# Matching charge and covering grease on a winged helix-turn-helix domain

Some protein surfaces ask one thing of a binder. This one asks for two at once. The target is the Ner winged helix-turn-helix DNA-binding domain-containing protein from BD1-7 clade bacterium, and the site on it mixes acidic and basic side chains at close quarters, with small greasy patches between them. An antibody here has to pair each charge with its opposite while laying nonpolar side chains over the rest. Every structure and every outcome below was computed from modelled interfaces; nothing was measured.

Target: MSKLETTHSPAEDWHPEDIKAEIRKRCGSVAALAQANGYEKPRTFLNVLRMKYPKVEAIIADAIGVPAAEIWPSRYQDPIKIRPLNHRSVA

Starting antibody, heavy-chain and light-chain variable domains: VH: QVKLQQSGAEFVKAGASVKLSCKTSGYRSTTRPLHWVKQSPGQGLEWIGEILPSVGFANYNQKFKGKATLTVDKSSSTAYMHLNSLTSEDSAVYYCTSLFIDESSWGQGTTVTVSS VL: DIELTQSPLSLPVSLGDQASISCTSSQSVSSRSPINYLHWYLQKPGQSPKLLIYTVSNRASGVPDRFSGSGSGTDFTLKISRVEAADLGIYFCSQLYDVEVTFGGGTKLEIK

Modelled complex:
């Protein structure tokens, strides 16, 4: 396997399993992070992998140590530069 | 912005223990990891470990496992580092710091001096 | 862990000179994104370290544009285009890619 790195590749959202792995490394478990922040079950944290939820995104980003916009670039676009739906959602 | 206030200098004998404190306040002080860093003369900066205040979960540099223990008292917003079995090699300045990708806040440092 | 090697360890300069400091990592500090989690701190005499540059090339708030960072892969550089007295101190690179944070050994920028 060869690893490629380019300075001009578009940033992509982190894979959901990579996000969960980082939470486990930093917090012990997703459930522990959720409970510490007032969520009885981790369902809300798991749902963030499929849909926008800025409050939970901020909690996860803080715990991981990087801005939410770097974990989910697709969710933090500049509003004035909104792209056509098929440019983003169908690609 | 995270504000970090560290406890005062410690002058202790070899073999003793010391507990250093770091009081945290400000924006996101409980949701971001709090790190501890050692600075020895001539050895630069060494990361000791981190603790996430909201959870109380800690990660350690392997070198400092058994030497340092990180804890948090949520009710007082104070993090602690316990250093045991002190030797002259533990004489250093110890920082607590909030490290984030695009910003950092550092406490003023606590000097620990270990005498024989 | 990810080892960071800085050079030079001491960099004597005259005021107004250009200065260049190298940091080499033992392994990659990025993953699926093009972002390299390589940072630069300045510790002025008697002070705590302060963030200068994050993710290779982004200046932290309040940092003058005479500071610039570059690099990719495992090789990174900090440049100061015109050294001022306020720039003297010890420069550290650091990586925040791994849970275990590491720092370079430091480069002391000092007057000839």
């Amino acid at each position: 396997m060869s690893k490629l790195e380019t300075t001009h590749s578009p940033a992509e959202d982190w894979h959901p399993e990579d996000i969960k792995a980082e939470i486990r490394k930093r917090c012990g478990s997703v459930a522990a992070l959720a409970q510490a922040n007032g969520y009885e079950k981790p369902r809300t944290f798991l749902n963030v992998l499929r849909m926008k939820y800025p409050k939970v995104e901020a909690i996860i980003a803080d715990a991981i140590g990087v801005p939410a916009a770097e974990i989910w670039p697709s969710r933090y676009q500049d509003p004035i530069k909104i792209r056509p739906l098929n440019h983003r959602s169908v690609a | 912005q995270v504000k970090l206030q560290q406890s005062g200098a410690e002058f202790v004998k070899a073999g003793a223990s010391v507990k250093l404190s770091c009081k945290t306040s400000g924006y996101r002080s409980t949701t971001r990891p709090l790190h501890w860093v050692k600075q020895s003369p001539g050895q630069g900066l060494e990361w000791i470990g981190e603790i996430l205040p909201s959870v109380g979960f800690a990660n350690y540099n392997q070198k400092f496992k058994g030497k340092a223990t990180l804890t948090v008292d949520k009710s007082s917003s104070t993090a602690y580092m316990h250093l045991n079995s002190l030797t002259s090699e533990d004489s250093a300045v110890y920082y607590c710091t909030s490290l984030f990708i695009d910003e950092s806040s550092w406490g003023q440092g606590t000097t620990v001096t270990v005498s024989s | 862990d990810i080892e960071l090697t800085q050079s030079p360890l001491s960099l004597p300069v005259s005021l107004g000179d250009q200065a260049s400091i190298s940091c080499t990592s033992s392994q990659s500090v990025s993953s699926r994104s093009p972002i390299n989690y390589l940072h630069w701190y300045l510790q002025k005499p008697g002070q705590s370290p302060k963030l200068l540059i994050y993710t290779v090339s982004n200046r932290a708030s309040g940092v003058p544009d005479r500071f610039s960072g570059s690099g990719s892969g495992t090789d990174f550089t900090l440049k100061i285009s015109r050294v001022e007295a306020a720039d003297l101190g010890i420069y550290f690179c650091s990586q925040l890619y791994d849970v275990e944070v590491t720092f370079g050994g430091g480069t002391k920028l000092e007057i000839k």

Residues are numbered sequentially along each chain. In the starting model, heavy-chain Arg28, Thr31 and Arg32 gathered around target Asp62, while heavy-chain Leu52 and Pro33 rested on target Ala63. Heavy-chain Phe57 covered target Arg26, Cys27 and Gly28, and heavy-chain Phe100 lay over target Gly65, Val66 and Pro67. The light chain reached target Trp14, Lys25, Arg26, Val66 and Glu70.

## The heavy-chain loops and the light-chain flank

The first candidate carried two mutations, heavy-chain Asn59 to Ser in CDR-H2 and light-chain Tyr37 to Asn in CDR-L1. It ranked far worse, and the starting design stayed in place. Asn59 had used its side chain to hydrogen-bond the backbone of target Lys25, and Tyr37 had packed against target Val66. The model could not place the variant reliably, so there were no new contacts to read. Exchanging an aromatic ring for a small polar group beside Val66 may have hurt, but the pair was never separated.

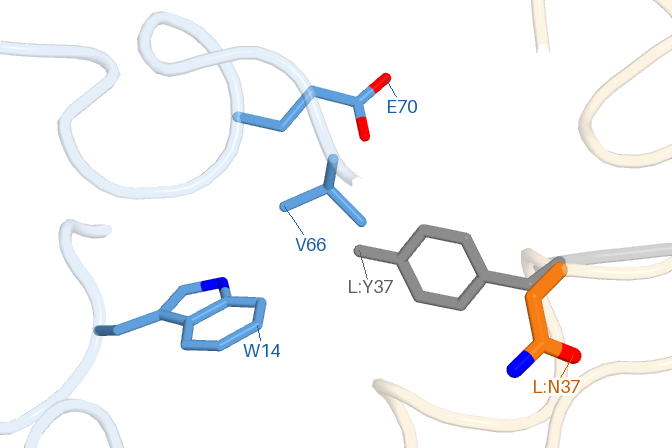
Light-chain Tyr37 to Asn laid onto the earlier design's pose, with the old side chain gray, the new one orange and target Trp14, Val66 and Glu70 blue. Only one of the repeated predictions is pictured each time, with dashes for its possible hydrogen bonds; the discussion ignores those that don't recur across predictions.

Next came heavy-chain Thr31 to Ser, in CDR-H1. Computed binding was about level, so the mutation was not carried forward. Ser31 kept both the hydrogen bond to target Asp62 and the packing against it, and added a backbone-to-backbone hydrogen bond with target Ala63. Both residues carry a hydroxyl, which probably explains the tie.

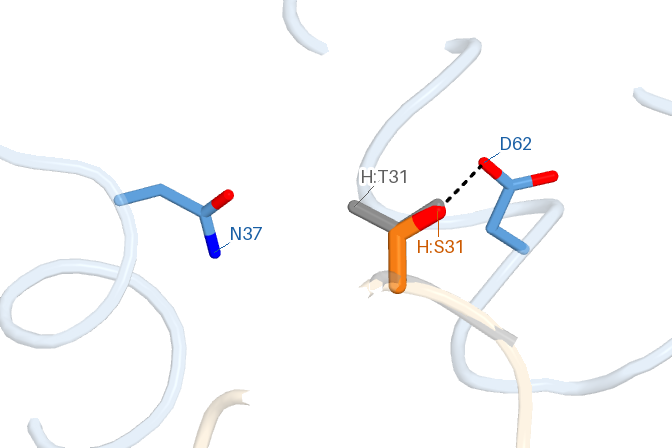
Heavy-chain Thr31 to Ser, with target Asn37 and Asp62.

In CDR-H3, heavy-chain Asp102 to Tyr was tried alone. This candidate ranked better and became the best design so far. Asp102 had made no steady contact with the target, whereas Tyr102 packed on target Pro67. An aromatic ring likely suits proline better than a charged carboxylate does. Light-chain Asp98 also moved into play, with a salt bridge to target Lys25 and a backbone hydrogen bond to target Arg26, though its charge now sat near that of target Glu22.

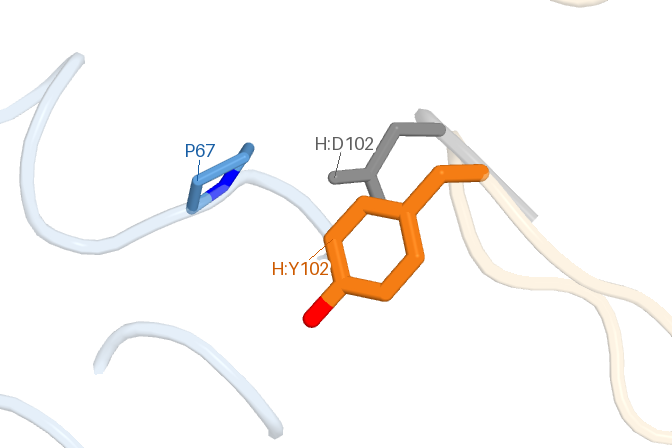
Heavy-chain Asp102 to Tyr, with target Pro67.

The following candidate, built on Tyr102, joined heavy-chain Phe57 to Leu in CDR-H2 with light-chain Arg32 to Leu in CDR-L1. It was predicted to weaken binding by a large margin, and neither mutation was kept. Phe57 had covered target Arg26, Cys27 and Gly28. Arg32 had packed on target Trp14 and Asp18 and formed salt bridges with Asp18 and Glu22, despite lying near the like charge of Lys25. Again the model gave no dependable placement. Losing a positive charge among acids is a plausible cause, but so is losing the Phe57 ring.

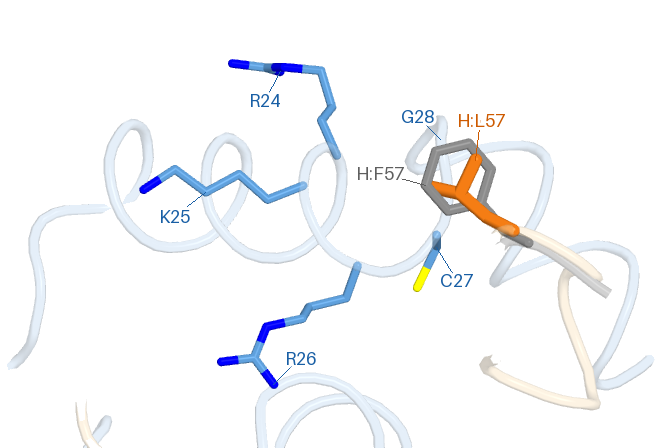
Heavy-chain Phe57 to Leu laid onto the earlier design's pose, with target Arg24, Lys25, Arg26, Cys27 and Gly28.

## The light-chain loops and the tip of CDR-H3

Two light-chain mutations came together next: Ser33 to Tyr in CDR-L1 and Asp98 to Gly in CDR-L3. Computed binding went up, and both were carried forward. Ser33 had made no steady contact; Tyr33 packed on target Trp14, Asp18 and Glu22 and hydrogen-bonded to Glu22. Gly98 gave up the salt bridge to Lys25 but also the repulsion near Glu22, and it kept its backbone hydrogen bond to Arg26. The antibody shifted slightly on the target, with heavy-chain Thr31 and Ile101 gaining backbone-to-backbone hydrogen bonds to Ala63 and Gly65. The new aromatic surface may have helped, though the two mutations cannot be credited separately.

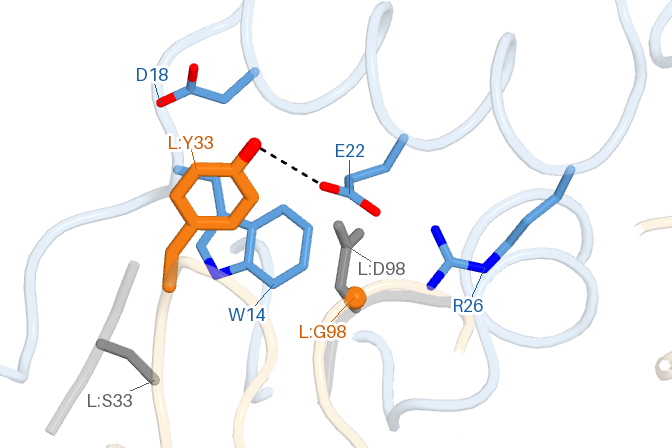
Light-chain Ser33 to Tyr and Asp98 to Gly, with the old binder laid onto the new pose and target Trp14, Asp18, Glu22 and Arg26 shown.

The next candidate paired heavy-chain Ile101 to Tyr, in CDR-H3, with light-chain Leu96 to Ile, in CDR-L3. It ranked better again, and both mutations joined the best design so far. Ile101 had packed on target Val66 and Pro67 and bonded through its backbone to Gly65. Tyr101 kept all of that and added packing and a hydrogen bond to target Glu70. A side chain that is both greasy and polar probably fits this spot, where nonpolar residues meet an acid. Residue 96 touched nothing before or after, so its share is unknown.

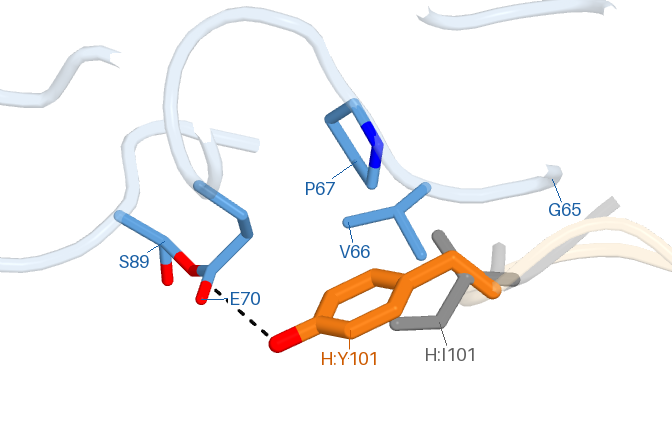
Heavy-chain Ile101 to Tyr, with target Gly65, Val66, Pro67, Glu70 and Ser89.

Heavy-chain Thr31 to Asn and heavy-chain Phe100 to Met were then tested as a pair. The candidate ranked about the same, and the best design stood. Asn31 exchanged its contacts with target Asp62 for a hydrogen bond to target Asn37, while Met100 kept its packing on Gly65 but lost Val66 and Pro67. Met is also nonpolar, which may be why the trimmed contact cost so little.

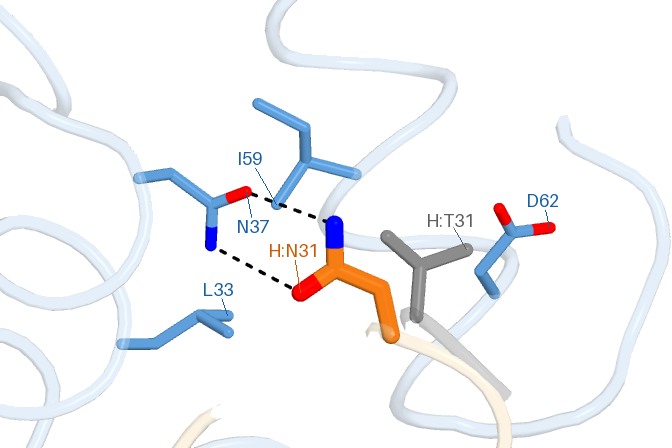
Heavy-chain Thr31 to Asn, with target Leu33, Asn37, Ile59 and Asp62.

Another pair changed heavy-chain Phe100 to Trp and light-chain Val99 to Asp. This one ranked far worse and was dropped. Phe100 had covered Gly65, Val66 and Pro67, but in a different overall pose Trp100 lay on Asp62 instead. Val99 had packed on Lys25 and Arg26; Asp99, despite its opposite charge, met neither steadily. The larger Trp may not fit where Phe sat, although the Val99 mutation could equally be to blame.

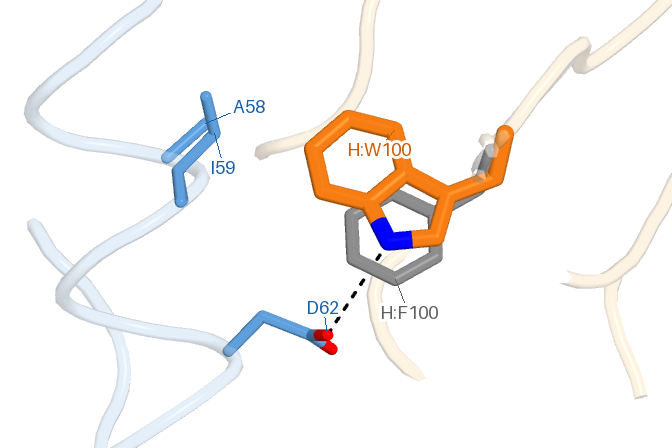
Heavy-chain Phe100 to Trp, with the old binder laid onto the new pose and target Ala58, Ile59 and Asp62 shown.

## CDR-H1 and CDR-H2 over Asp62 and Ala63

The next candidate combined heavy-chain Arg28 to Tyr with heavy-chain Leu52 to Pro. It was predicted to bind far more weakly, so neither was kept. Arg28 had formed a salt bridge with target Asp62, and Tyr28 found no steady partner. Leu52 had packed on Ala63, while Pro52 only grazed Arg26. Thr31 lost its contacts too, though neighbouring Ser29 picked up a hydrogen bond to Asp62. Removing a positive charge facing an acid is a likely part of the cost, with the share of Leu52 unresolved.

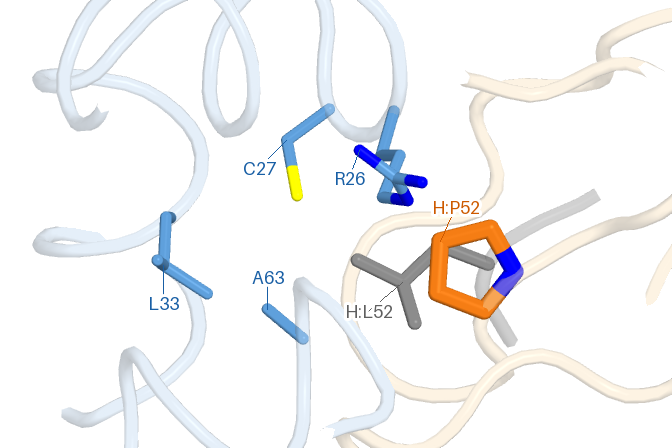
Heavy-chain Leu52 to Pro, with target Arg26, Cys27, Leu33 and Ala63.

Heavy-chain Thr31 to Asn returned, now beside heavy-chain Pro33 to Tyr. The result ranked far worse, and the best design was unchanged. Pro33 had packed on Ala63; Tyr33 packed on both Arg26 and Ala63 and hydrogen-bonded to their backbones. Asn31 again turned to Asn37. Yet the antibody shifted, and Arg28 lost its salt bridge to Asp62. The bulk of Tyr33 may have forced that move, so a richer local set of contacts did not mean a better predicted interface.

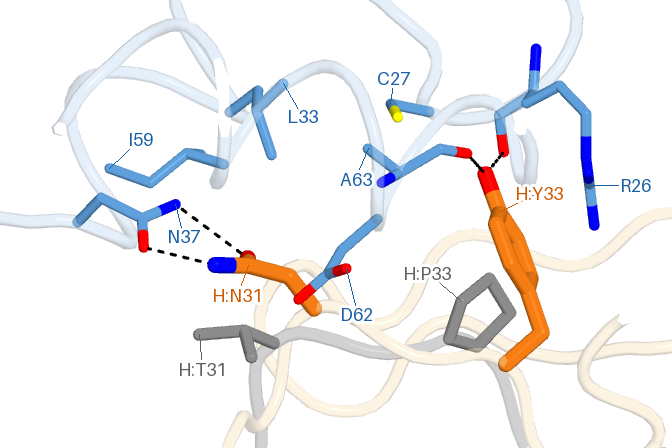
Heavy-chain Thr31 to Asn and Pro33 to Tyr, with target Arg26, Cys27, Leu33, Asn37, Ile59, Asp62 and Ala63.

## The inner part of CDR-L1

Light-chain Ile35 to Asp was a single mutation. Computed binding went down sharply, and Ile35 remained. It had packed on target Trp14, Glu22 and Val66, whereas Asp35 made no steady contact. The pose shifted, and heavy-chain Phe100, Tyr101 and Tyr102 each lost some packing on Val66 or Pro67. A charged side chain is probably a poor substitute for a greasy one here.

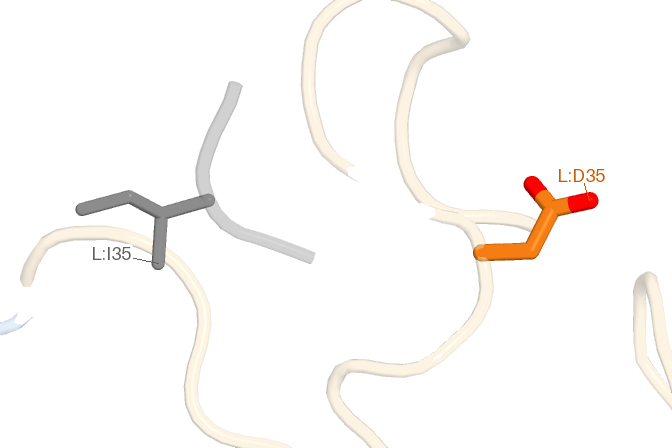
Light-chain Ile35 to Asp, with the old binder laid onto the new pose and no target residue close enough to be drawn.

Light-chain Leu38 to Phe followed, also alone. Its rank was essentially unchanged, so Leu38 stayed. Neither side chain met the target steadily, which fits the flat result.

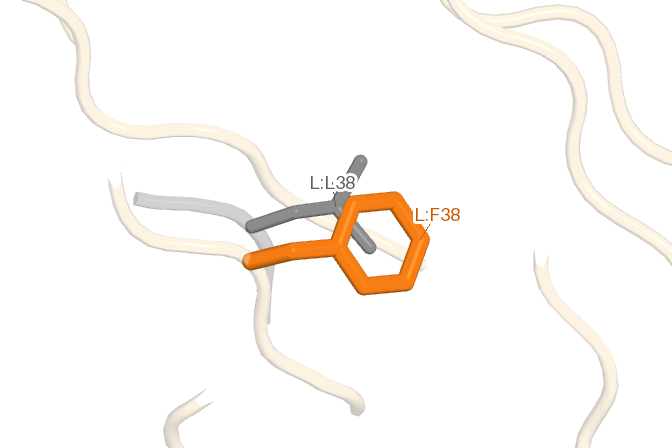
Light-chain Leu38 to Phe, with no target residue close enough to be drawn.

## The heavy-chain surface revisited

Heavy-chain Arg32 to Leu, in CDR-H1, left the predicted ranking about where it was and was not adopted. Arg32 had packed on Asp62 and formed a salt bridge with it; Leu32 kept only the packing. Arg28 still held its own salt bridge to Asp62, which may be why the second positive charge could be spared.

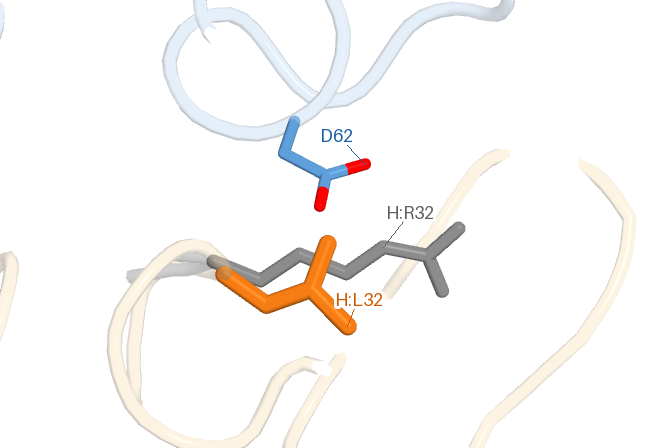
Heavy-chain Arg32 to Leu, with target Asp62.

Heavy-chain Leu52 to Tyr was then joined to light-chain Tyr54 to Gln, a framework change. The pair ranked far worse and was set aside. Tyr52 reached more of the target than Leu52 had, packing on Cys27 and Leu33 as well as Ala63. Residue 54 touched nothing in either form. Thr31 lost its backbone bond to Ala63, and Val99 lost its packing on Lys25, but these modest changes do not clearly explain so large a drop.

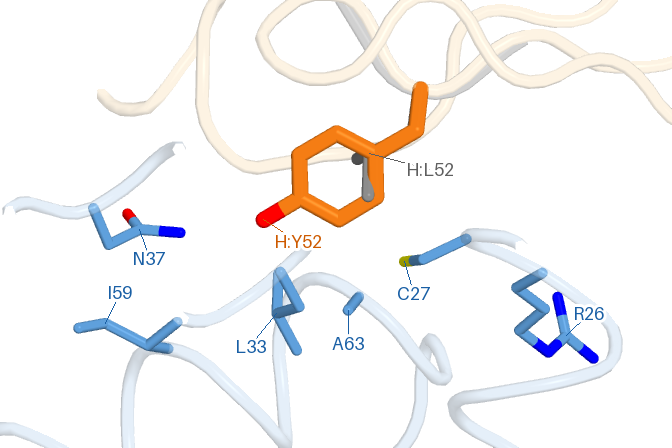
Heavy-chain Leu52 to Tyr, with target Arg26, Cys27, Leu33, Asn37, Ile59 and Ala63.

A further pair placed heavy-chain Glu50 to Ile, in CDR-H2, alongside light-chain Tyr54 to Lys. It too was predicted to weaken binding greatly, and the best design so far held. Both Glu50 and Ile50 made only marginal contact with Arg26, and residue 54 again made none. Losing a negative charge near Arg26 may have mattered, but Tyr54 to Lys cannot be excluded.

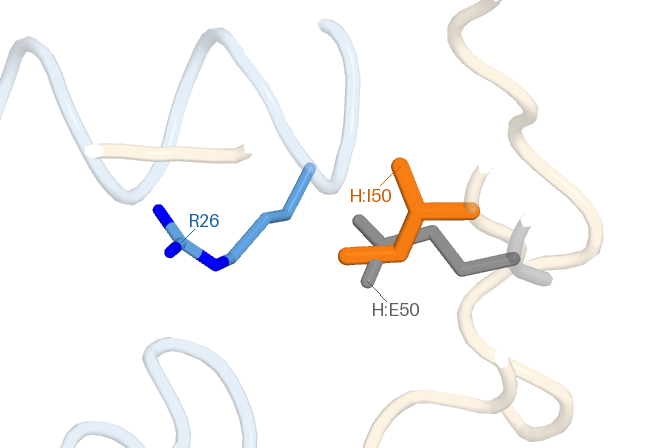
Heavy-chain Glu50 to Ile, with target Arg26.

Heavy-chain Phe100 to Ser was tested by itself. The candidate ranked worse, and Phe100 was retained. Its packing on Gly65, Val66 and Pro67 vanished, and Ser100 found no steady contact in return. Ser is probably too small and polar to cover this patch.

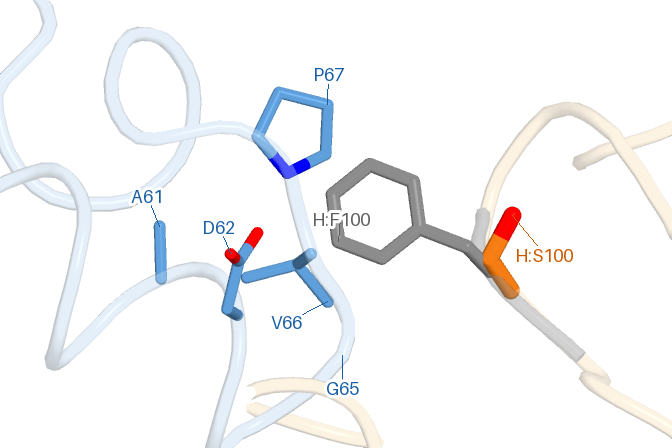
Heavy-chain Phe100 to Ser, with target Ala61, Asp62, Gly65, Val66 and Pro67.

## The outer part of CDR-L1

Light-chain Ser31 to Asn and light-chain Tyr33 to Leu were introduced together. This candidate ranked lower, and neither mutation was kept. In the best design, neither Ser31 nor Tyr33 made steady contact; the contacts Tyr33 first showed had not persisted once Tyr101 was in place. Asn31 hydrogen-bonded to Glu70 and Leu33 packed on Glu70 and Pro79, but the pose shifted and Phe100 left Val66 and Pro67 for Asp62. The contacts do not show which change mattered most.

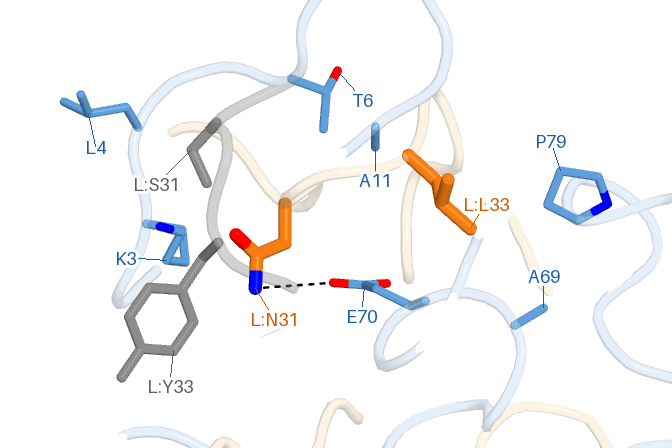
Light-chain Tyr33 to Leu and Ser31 to Asn, with the old binder laid onto the new pose and target Lys3, Leu4, Thr6, Ala11, Ala69, Glu70 and Pro79 shown.

The overall best was therefore the design carrying heavy-chain Ile101 to Tyr and Asp102 to Tyr, with light-chain Ser33 to Tyr, Leu96 to Ile and Asp98 to Gly. It was predicted to bind far better than the starting antibody.

Final antibody, heavy-chain and light-chain variable domains: VH: QVKLQQSGAEFVKAGASVKLSCKTSGYRSTTRPLHWVKQSPGQGLEWIGEILPSVGFANYNQKFKGKATLTVDKSSSTAYMHLNSLTSEDSAVYYCTSLFYYESSWGQGTTVTVSS VL: DIELTQSPLSLPVSLGDQASISCTSSQSVSSRYPINYLHWYLQKPGQSPKLLIYTVSNRASGVPDRFSGSGSGTDFTLKISRVEAADLGIYFCSQIYGVEVTFGGGTKLEIK

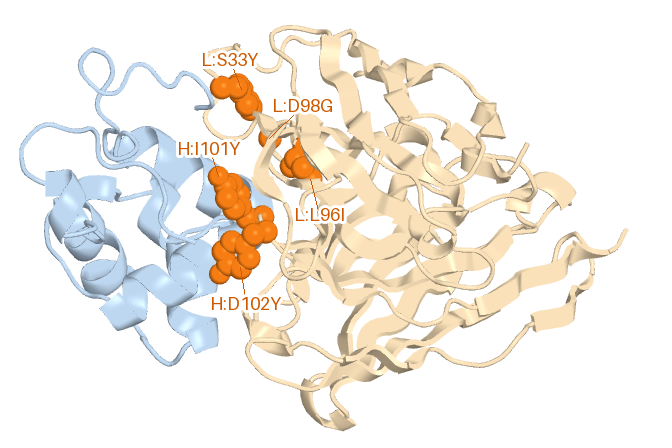
The whole final complex, with the target pale blue, the binder pale orange and the side chains that differ from the start as orange spheres.

## What this target wants from a binder

The predictions favored aromatic side chains at the tip of CDR-H3. Tyr102 against Pro67 had the clearest support, since it was tested alone. Tyr101, reaching Val66, Pro67 and Glu70, came with a silent partner mutation. At heavy-chain position 100 a sizeable nonpolar side chain was favored: Ser ranked worse alone, Met was tolerated in a pair, and Trp failed in a pair.

On the light chain, position 35 called for a greasy residue, and Asp there was strongly disfavored. Tyr33 arrived in a favorable pair and its replacement by Leu in an unfavorable one, which supports Tyr without proving its role.

Near Asp62, the predictions favored keeping a positive charge at heavy-chain position 28, with some doubt, while position 32 could lose its charge and position 31 accepted Ser. Leu52, Pro33, Glu50, Phe57 and Asn59 of the heavy chain, and Arg32, Tyr37 and Val99 of the light chain, were best left alone for now, since each was changed only in pairs that ranked far worse. The broader caution is that added contacts were no guarantee: larger side chains at heavy-chain positions 33 and 52 touched more of the target, yet their candidates were predicted to bind far less well.